# Fitting a nanobody to an imm11 family protein

The site on this target, an imm11 family protein from Flavobacteriales, poses a mixed chemical problem. Aromatic rings lie beside acidic side chains and backbone polar groups, so a binder must cover nonpolar surface while compensating the polar groups that it separates from water.

The target sequence is: MKYYFLKHIINEGDIYIPFEYGDSITLLRDNKDSKLKKIPFVGKKETDYYAVTGHVISNHFKTFLELNTIPNIEFIPITFENKKKEELKAYAIKFTTTEDCIDPEKSDVVILLDTIREINKISFKKDFNMKFFLIKGYDYEIVVDNDMKEAMEKSNLKGISFTVIDENYKF

The starting binder, a 116-residue nanobody, is: QVQLQESGGGLVQPGGSLRLSCAASGDISSFPDLGWYRQSPGKQRELVATITRRGIIYHVYSVKGRFTISRENAKNAWYLQMNSLKPEDTGVYYCHAVDSDGDFSWGQGTQVTVSS

Structure prediction before any mutation:
Amino acid sequence: MKYYFLKHIINEGDIYIPFEYGDSITLLRDNKDSKLKKIPFVGKKETDYYAVTGHVISNHFKTFLELNTIPNIEFIPITFENKKKEELKAYAIKFTTTEDCIDPEKSDVVILLDTIREINKISFKKDFNMKFFLIKGYDYEIVVDNDMKEAMEKSNLKGISFTVIDENYKF
Amino acid sequence: QVQLQESGGGLVQPGGSLRLSCAASGDISSFPDLGWYRQSPGKQRELVATITRRGIIYHVYSVKGRFTISRENAKNAWYLQMNSLKPEDTGVYYCHAVDSDGDFSWGQGTQVTVSS
Repeated sequence: MKYYFLKHIINEGDIYIPFEYGDSITLLRDNKDSKLKKIPFVGKKETDYYAVTGHVISNHFKTFLELNTIPNIEFIPITFENKKKEELKAYAIKFTTTEDCIDPEKSDVVILLDTIREINKISFKKDFNMKFFLIKGYDYEIVVDNDMKEAMEKSNLKGISFTVIDENYKF
Repeated sequence: QVQLQESGGGLVQPGGSLRLSCAASGDISSFPDLGWYRQSPGKQRELVATITRRGIIYHVYSVKGRFTISRENAKNAWYLQMNSLKPEDTGVYYCHAVDSDGDFSWGQGTQVTVSS
């Protein structure tokens, strides 16, 4: 089974959510008190993946995921606003589980307090088989299998790319 | 639009260190995000690290603990201290800024090569 990291791609003019507001996105996703109720954005071109923090996606990407029946995720609506008070409505993906999918014998990672602190090599457990998930202890990059990658490409989702995770993958 | 210029790249052995600098042509104190991206041969340009106006730091996991980003608004500059370099860190490093109007600025890139 081939797996890929789903990468956030920003081209000039694309809508961008500054990292300064990442904590506010996370608070809103988790239904916690946030000073900001609308999150600032910059740029003008809509894409389908807006921010790694909170895994913020378009309605188009949300609809794609719903049609593909992805377990273990929820979509939390968040409103973003630019300097002109124009609104962008998008969704943070809340993963209800993360996956204990790394083969400890074939991987080179450093784990402290259930958090991955260093990744030098990832190898997946032999019987692991999911299409769209987060690795337990590493919640920054979504992982997809090859079938999901091809489905995303066919759906013409914008603002994403894929990096293969094989035995020779290096960080 | 500010103009950005990187410096500090070069050839270094595994385990070595380099310090990259980005100089901006104008005031960066209000810029919400300043960062470094890299492009390895055959790959797309990826984020390495960013520092916000308030000093919040994000590193991609592969460089966390080895690279340190810092920001010096008074000099219109920011830096990437790269320690414990690995061959996998080889690539062209670009500084990047998001200004207060939401415009992106990129440097021209500086080559970092880690090989024995």

Numbering is sequential along each chain and follows no antibody scheme. All structures and binding outcomes here are computed predictions, not measurements.

In the starting model, the binder's three variable loops (CDR1, CDR2 and CDR3) gather around target Y16, P18, F19 and E20, while its framework reaches target I119, Y138 and K170. Each trial mutates the parent sequence, meaning the best design so far, and is compared with it.

## CDR2 and CDR3 at the target's aromatic rings

Trial 1 changes T to V at position 52 and F to M at position 104, and modeling suggests a large gain in affinity. Binder V52 lies against target F19 and E20 as threonine did, with a methyl in place of a hydroxyl, which may suit the ring better. Flexible M104 keeps the contacts with target I10 and Y16. Elsewhere, binder Y61 gains a hydrogen bond to the backbone of target I119, and binder D101 loses its salt bridge to target K83. Neither mutation can be credited alone, and both enter the parent sequence.

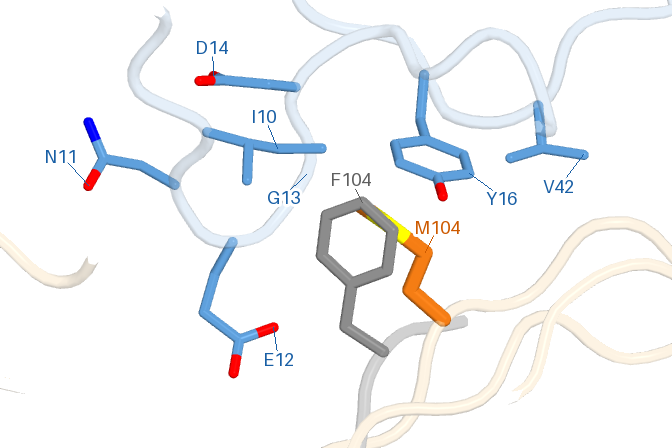
F to M at position 104, with the old side chain gray, the new one orange, and target residues, including I10 and Y16, blue. In every panel, a dashed line is a polar contact in that particular model; the text goes by what most predictions agree on, which may be fewer bonds.

Trial 2 changes T to I at position 50 and D to E at position 101; predicted affinity roughly matches that of the parent sequence. Isoleucine meets target F19 as threonine does, and either acid at 101 only grazes target K83. The contacts are essentially unchanged, and neither mutation is kept.

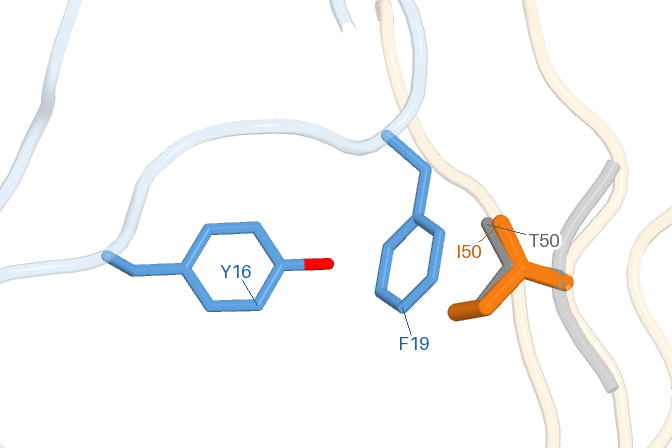
T to I at position 50, beside target Y16 and F19.

In trial 3, H to L at position 96 improves predicted target engagement. Both side chains rest against target Y16, so the gain probably reflects the character of the contact: leucine covers the ring without burying polar nitrogens. L96 joins the parent sequence.

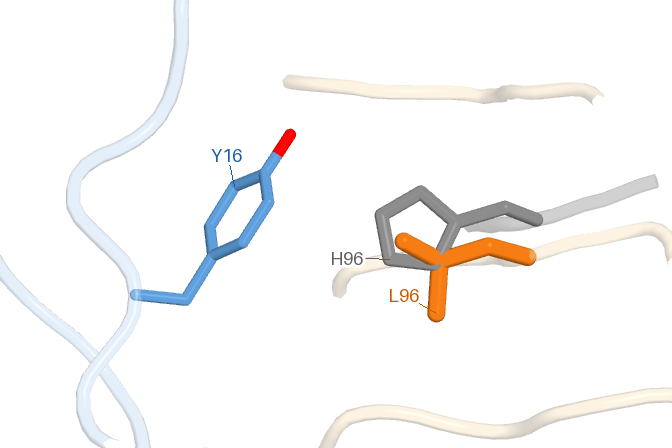
H to L at position 96, beside target Y16.

Trial 4 evaluates Y to R at position 58 with V to Y at position 98, and the prediction is strongly unfavorable. Binder R58 still touches target F19 and reaches Y140, but lacks tyrosine's hydrogen bond to the F19 backbone. Binder Y98 adds target P18 to valine's partners, Y16 and V42, while binder P32 loses P18. The missing bond or crowding by the new ring could be responsible, and the pair is discarded.

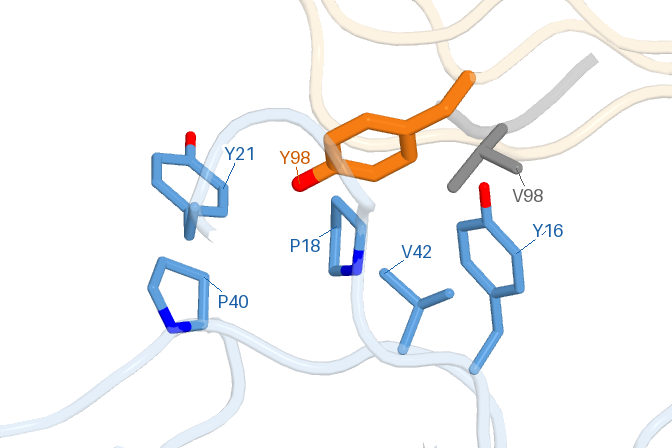
V to Y at position 98, near target Y16, P18 and V42.

## CDR1 and CDR2 along the target's central loop

Trial 5 changes P to H at position 32, and modeling suggests a large loss of affinity. Proline sits against target P18 and E20. Histidine keeps E20 and hydrogen bonds to target Y21, but leaves P18, and binder D33 now lies near the like charge of target E20. Losing proline's compact, rigid ring may unsettle this part of CDR1. P32 stays.

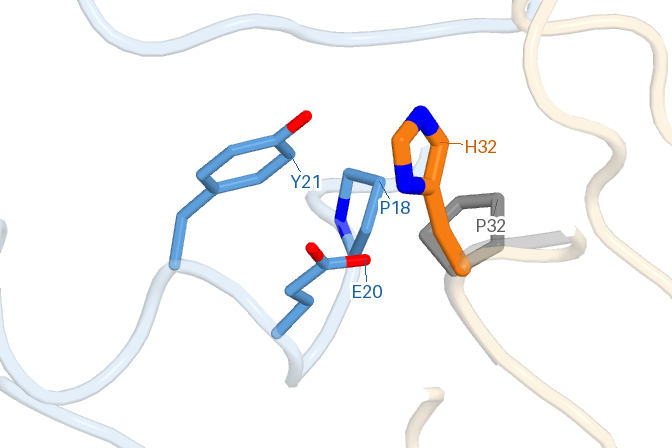
P to H at position 32, with target P18, E20 and Y21.

Trial 6 changes I to Q at position 56; predicted affinity increases. Isoleucine has no steady contact with the target, and glutamine only brushes target D23. Binder E46 gains contact with target K7, while binder Y61 loses hydrogen bonds to the backbone of target R117 and E118. A polar residue may suit this acidic edge, but the contacts do not clearly explain the gain. Q56 is carried forward.

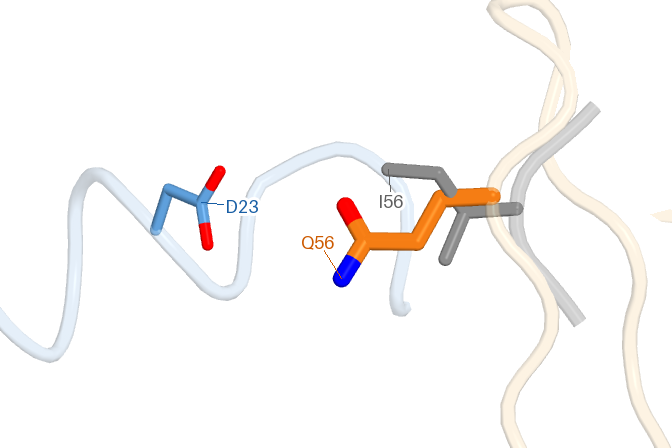
I to Q at position 56, near target D23.

In trial 7, T to H at position 50 with D to M at position 99 sharply reduces predicted engagement. Histidine keeps the contact with target F19 and adds a hydrogen bond to target Y16, but binder D33 no longer nestles against that tyrosine. Position 99 loses a marginal contact with target V42. Since isoleucine appears tolerated at 50, the histidine ring may be intruding on D33, although methionine could share the blame. Neither is kept.

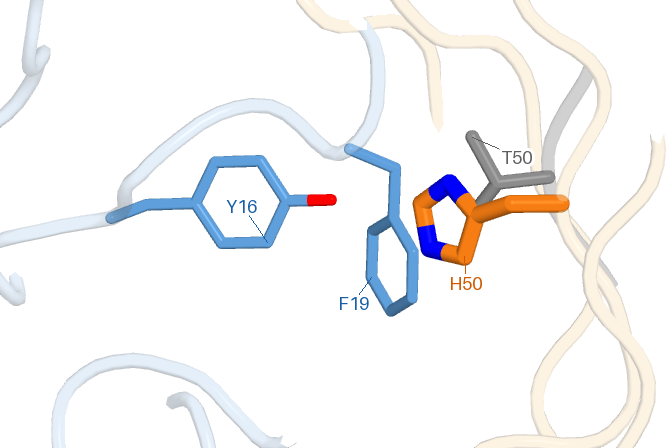
T to H at position 50, with target Y16 and F19.

Trial 8 evaluates P to I at position 32 with D to N at position 103, and the prediction is unfavorable. Isoleucine retains target P18 but trades E20 for Y16 and V42, while neither residue at 103 makes steady target contact. Binder D33 and R53 both lose hydrogen bonds to target E20, again suggesting that proline helps position its neighbors. The parent sequence stands.

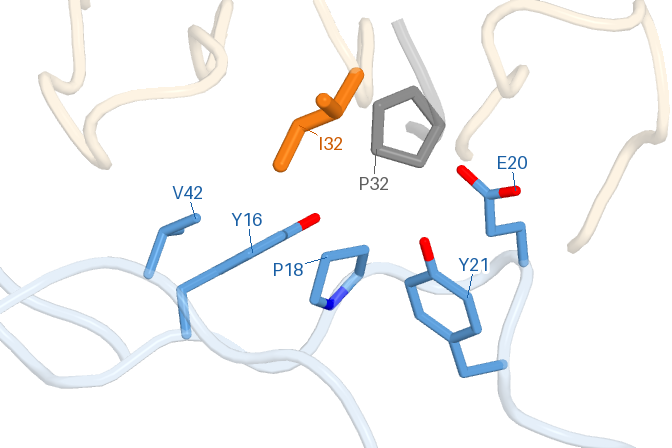
P to I at position 32, among target Y16, P18, E20 and V42.

## Around target Y16

Trial 9 changes D to Y at position 33, and modeling suggests a large loss of affinity, with no reliable bound arrangement. In the parent sequence, aspartate lies against target Y16, P18 and F19 and hydrogen bonds to Y16 and the backbone of F19 and E20. A bulky phenol probably cannot reproduce the geometry of this short carboxylate. D33 stays.

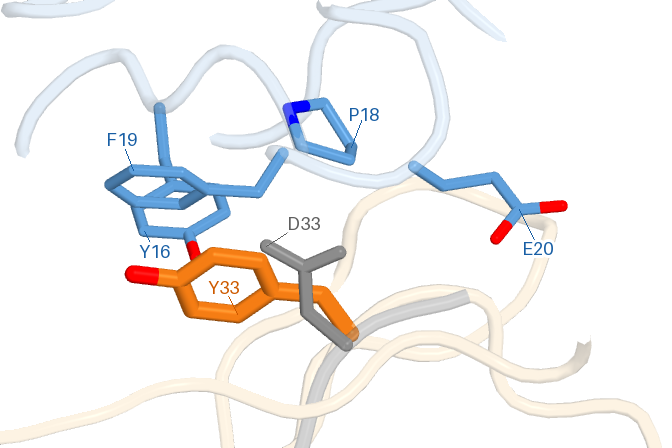
D to Y at position 33, laid onto the parent's pose beside target Y16, P18, F19 and E20.

Trial 10 changes L to F at position 96; predicted affinity falls steeply. Phenylalanine still meets target Y16. Binder Y61 regains a hydrogen bond to the backbone of target R117 and binder E46 loses target K7, shifts that hardly explain the result. Because leucine outperforms both histidine and phenylalanine, a flat ring may fit this space poorly. L96 stays.

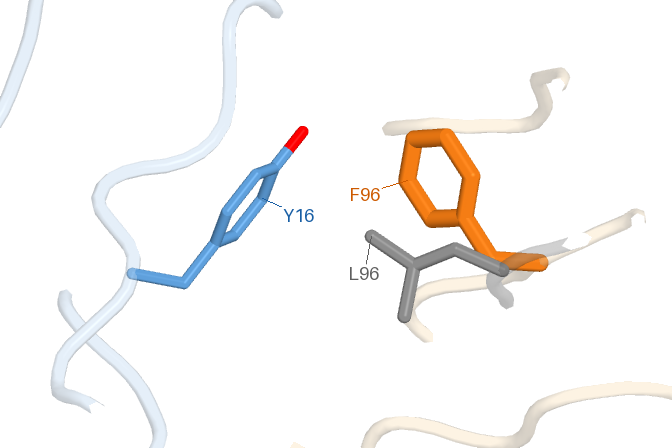
L to F at position 96, beside target Y16.

In trial 11, D to W at position 33 greatly reduces predicted engagement, and the binder cannot be placed with confidence. Tryptophan is larger than tyrosine and has no side-chain oxygen to accept hydrogen bonds from target Y16 or the nearby backbone. The same mismatch of size and chemistry seems likely, and the mutation is dropped.

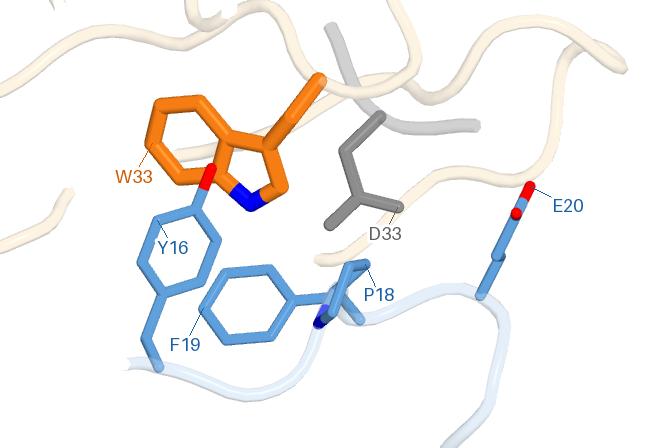
D to W at position 33, with target Y16, P18, F19 and E20.

## Around target F19, E20 and D23

Trial 12 evaluates R to Q at position 53 with R to G at position 54, and the prediction is strongly unfavorable. Both binder arginines form salt bridges with target E20, and R54 also pairs with target D23. Q53 preserves only the hydrogen bond from its backbone to E20, and G54 scarcely reaches that residue. Lost charge complementarity is the likely cost, though the share of each position is unknown. Both arginines stay.

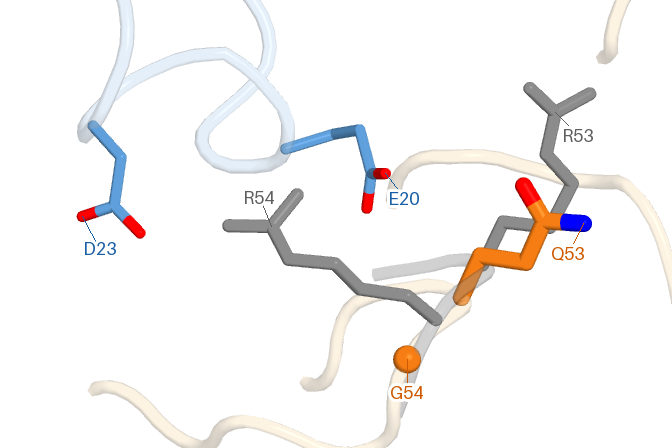
R to Q at position 53 and R to G at position 54, facing target E20 and D23.

Trial 13 changes R to P at position 54, and modeling suggests much weaker binding, with no dependable complex. Proline cannot supply arginine's salt bridges to target E20 and D23 or its hydrogen bond to the E20 backbone. It also restricts the binder's backbone, so both charge and loop shape may suffer. The mutation is not kept.

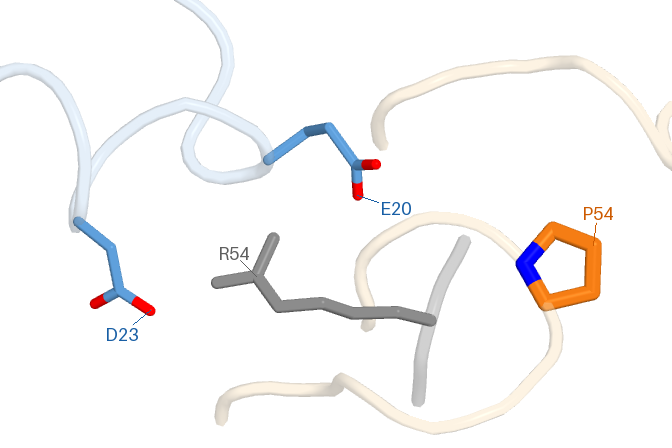
R to P at position 54, laid onto the parent's pose near target E20 and D23.

Trial 14 changes P to I at position 32 and D to V at position 33; predicted affinity drops greatly, and the binder's placement becomes uncertain. Valine is close to aspartate in size but cannot make its side-chain hydrogen bonds to target Y16, F19 and E20. The I32 variant of trial 8 fares less badly, which suggests that position 33 needs polarity as well as compactness. The pair is discarded.

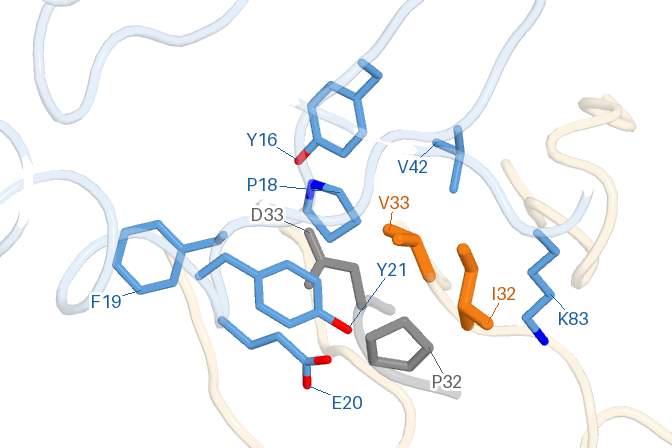
P to I at position 32 and D to V at position 33, near target Y16, P18, F19 and E20.

In trial 15, R to S at position 53 with Y to Q at position 58 severely reduces predicted engagement, leaving no trustworthy model of the new contacts. Serine lacks the charge that pairs with target E20, and glutamine lacks the ring that leans on target F19. Either loss could matter, and neither mutation is retained.

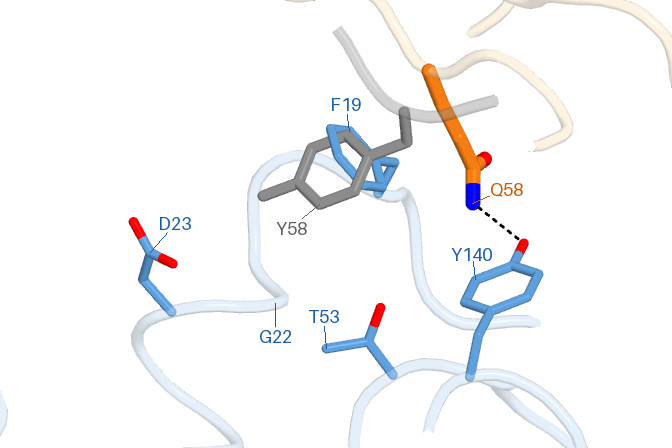
Y to Q at position 58, near target F19, D23 and Y140.

Trial 16 evaluates V to K at position 52, and the prediction is strongly unfavorable, with no well-defined binding mode. Valine fits against target F19 and E20. Lysine might seem a natural partner for E20, but its long, charged side chain probably cannot fit where the short valine and threonine do. V52 stays.

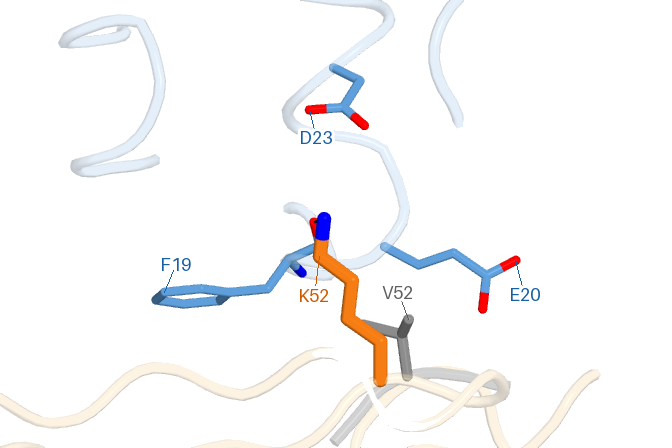
V to K at position 52, with target F19, E20 and D23.

## CDR3 between target Y16 and K83

Trial 17 changes L to N at position 96 and G to E at position 102, and modeling suggests a loss of affinity. Asparagine gives up leucine's contact with target Y16. Where glycine only skims the surface, glutamate lies against target V42 and K83 and hydrogen bonds to the K83 backbone. Meanwhile, binder R54 loses its salt bridge to target D23 and binder Y61 loses target I119. The new peripheral contacts apparently fail to offset these losses, and the parent sequence stands.

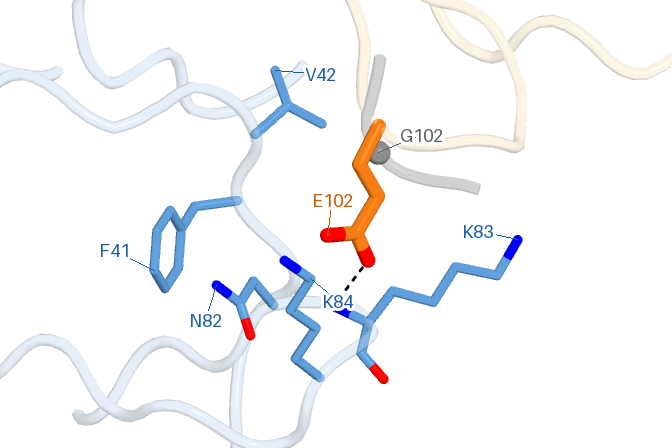
G to E at position 102, near target V42, N82 and K83.

## The interface as a whole

The best design comes from trial 6 and is predicted to bind far better than the start, with a confidently modeled interface. It carries T to V at position 52, I to Q at position 56, H to L at position 96 and F to M at position 104.

Its sequence is: QVQLQESGGGLVQPGGSLRLSCAASGDISSFPDLGWYRQSPGKQRELVATIVRRGQIYHVYSVKGRFTISRENAKNAWYLQMNSLKPEDTGVYYCLAVDSDGDMSWGQGTQVTVSS

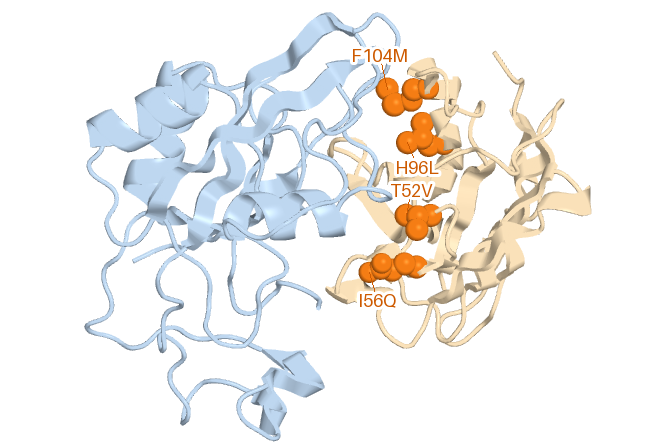
The final complex, with the target pale blue, the binder pale orange, and side chains that differ from the start as orange spheres.

The predictions favor a binder that closely complements the target stretch from Y16 to D23. On the binder, this means a short hydrogen bond acceptor, aspartate, at 33, proline beside it at 32, and arginines at 53 and 54 facing the target's acids. Compact side chains at binder 50 and 52, with tyrosine at 58, cover target F19. Binder L96, V98 and M104 give target Y16 a nonpolar, nonaromatic surface, although only position 96 among these is tested alone. Polar glutamine is favored at binder 56, on the rim, and framework Y61, which is never varied, supplies a separate patch around target I119.

The predictions disfavor replacing binder P32 or D33, removing the CDR2 arginines, placing lysine at 52, or putting a ring at 96. Paired mutations also give reason for caution with rings at 50 and 98 and with the loss of Y58. Added contacts tend not to help when they come at the expense of the existing fit around target Y16, F19 and E20.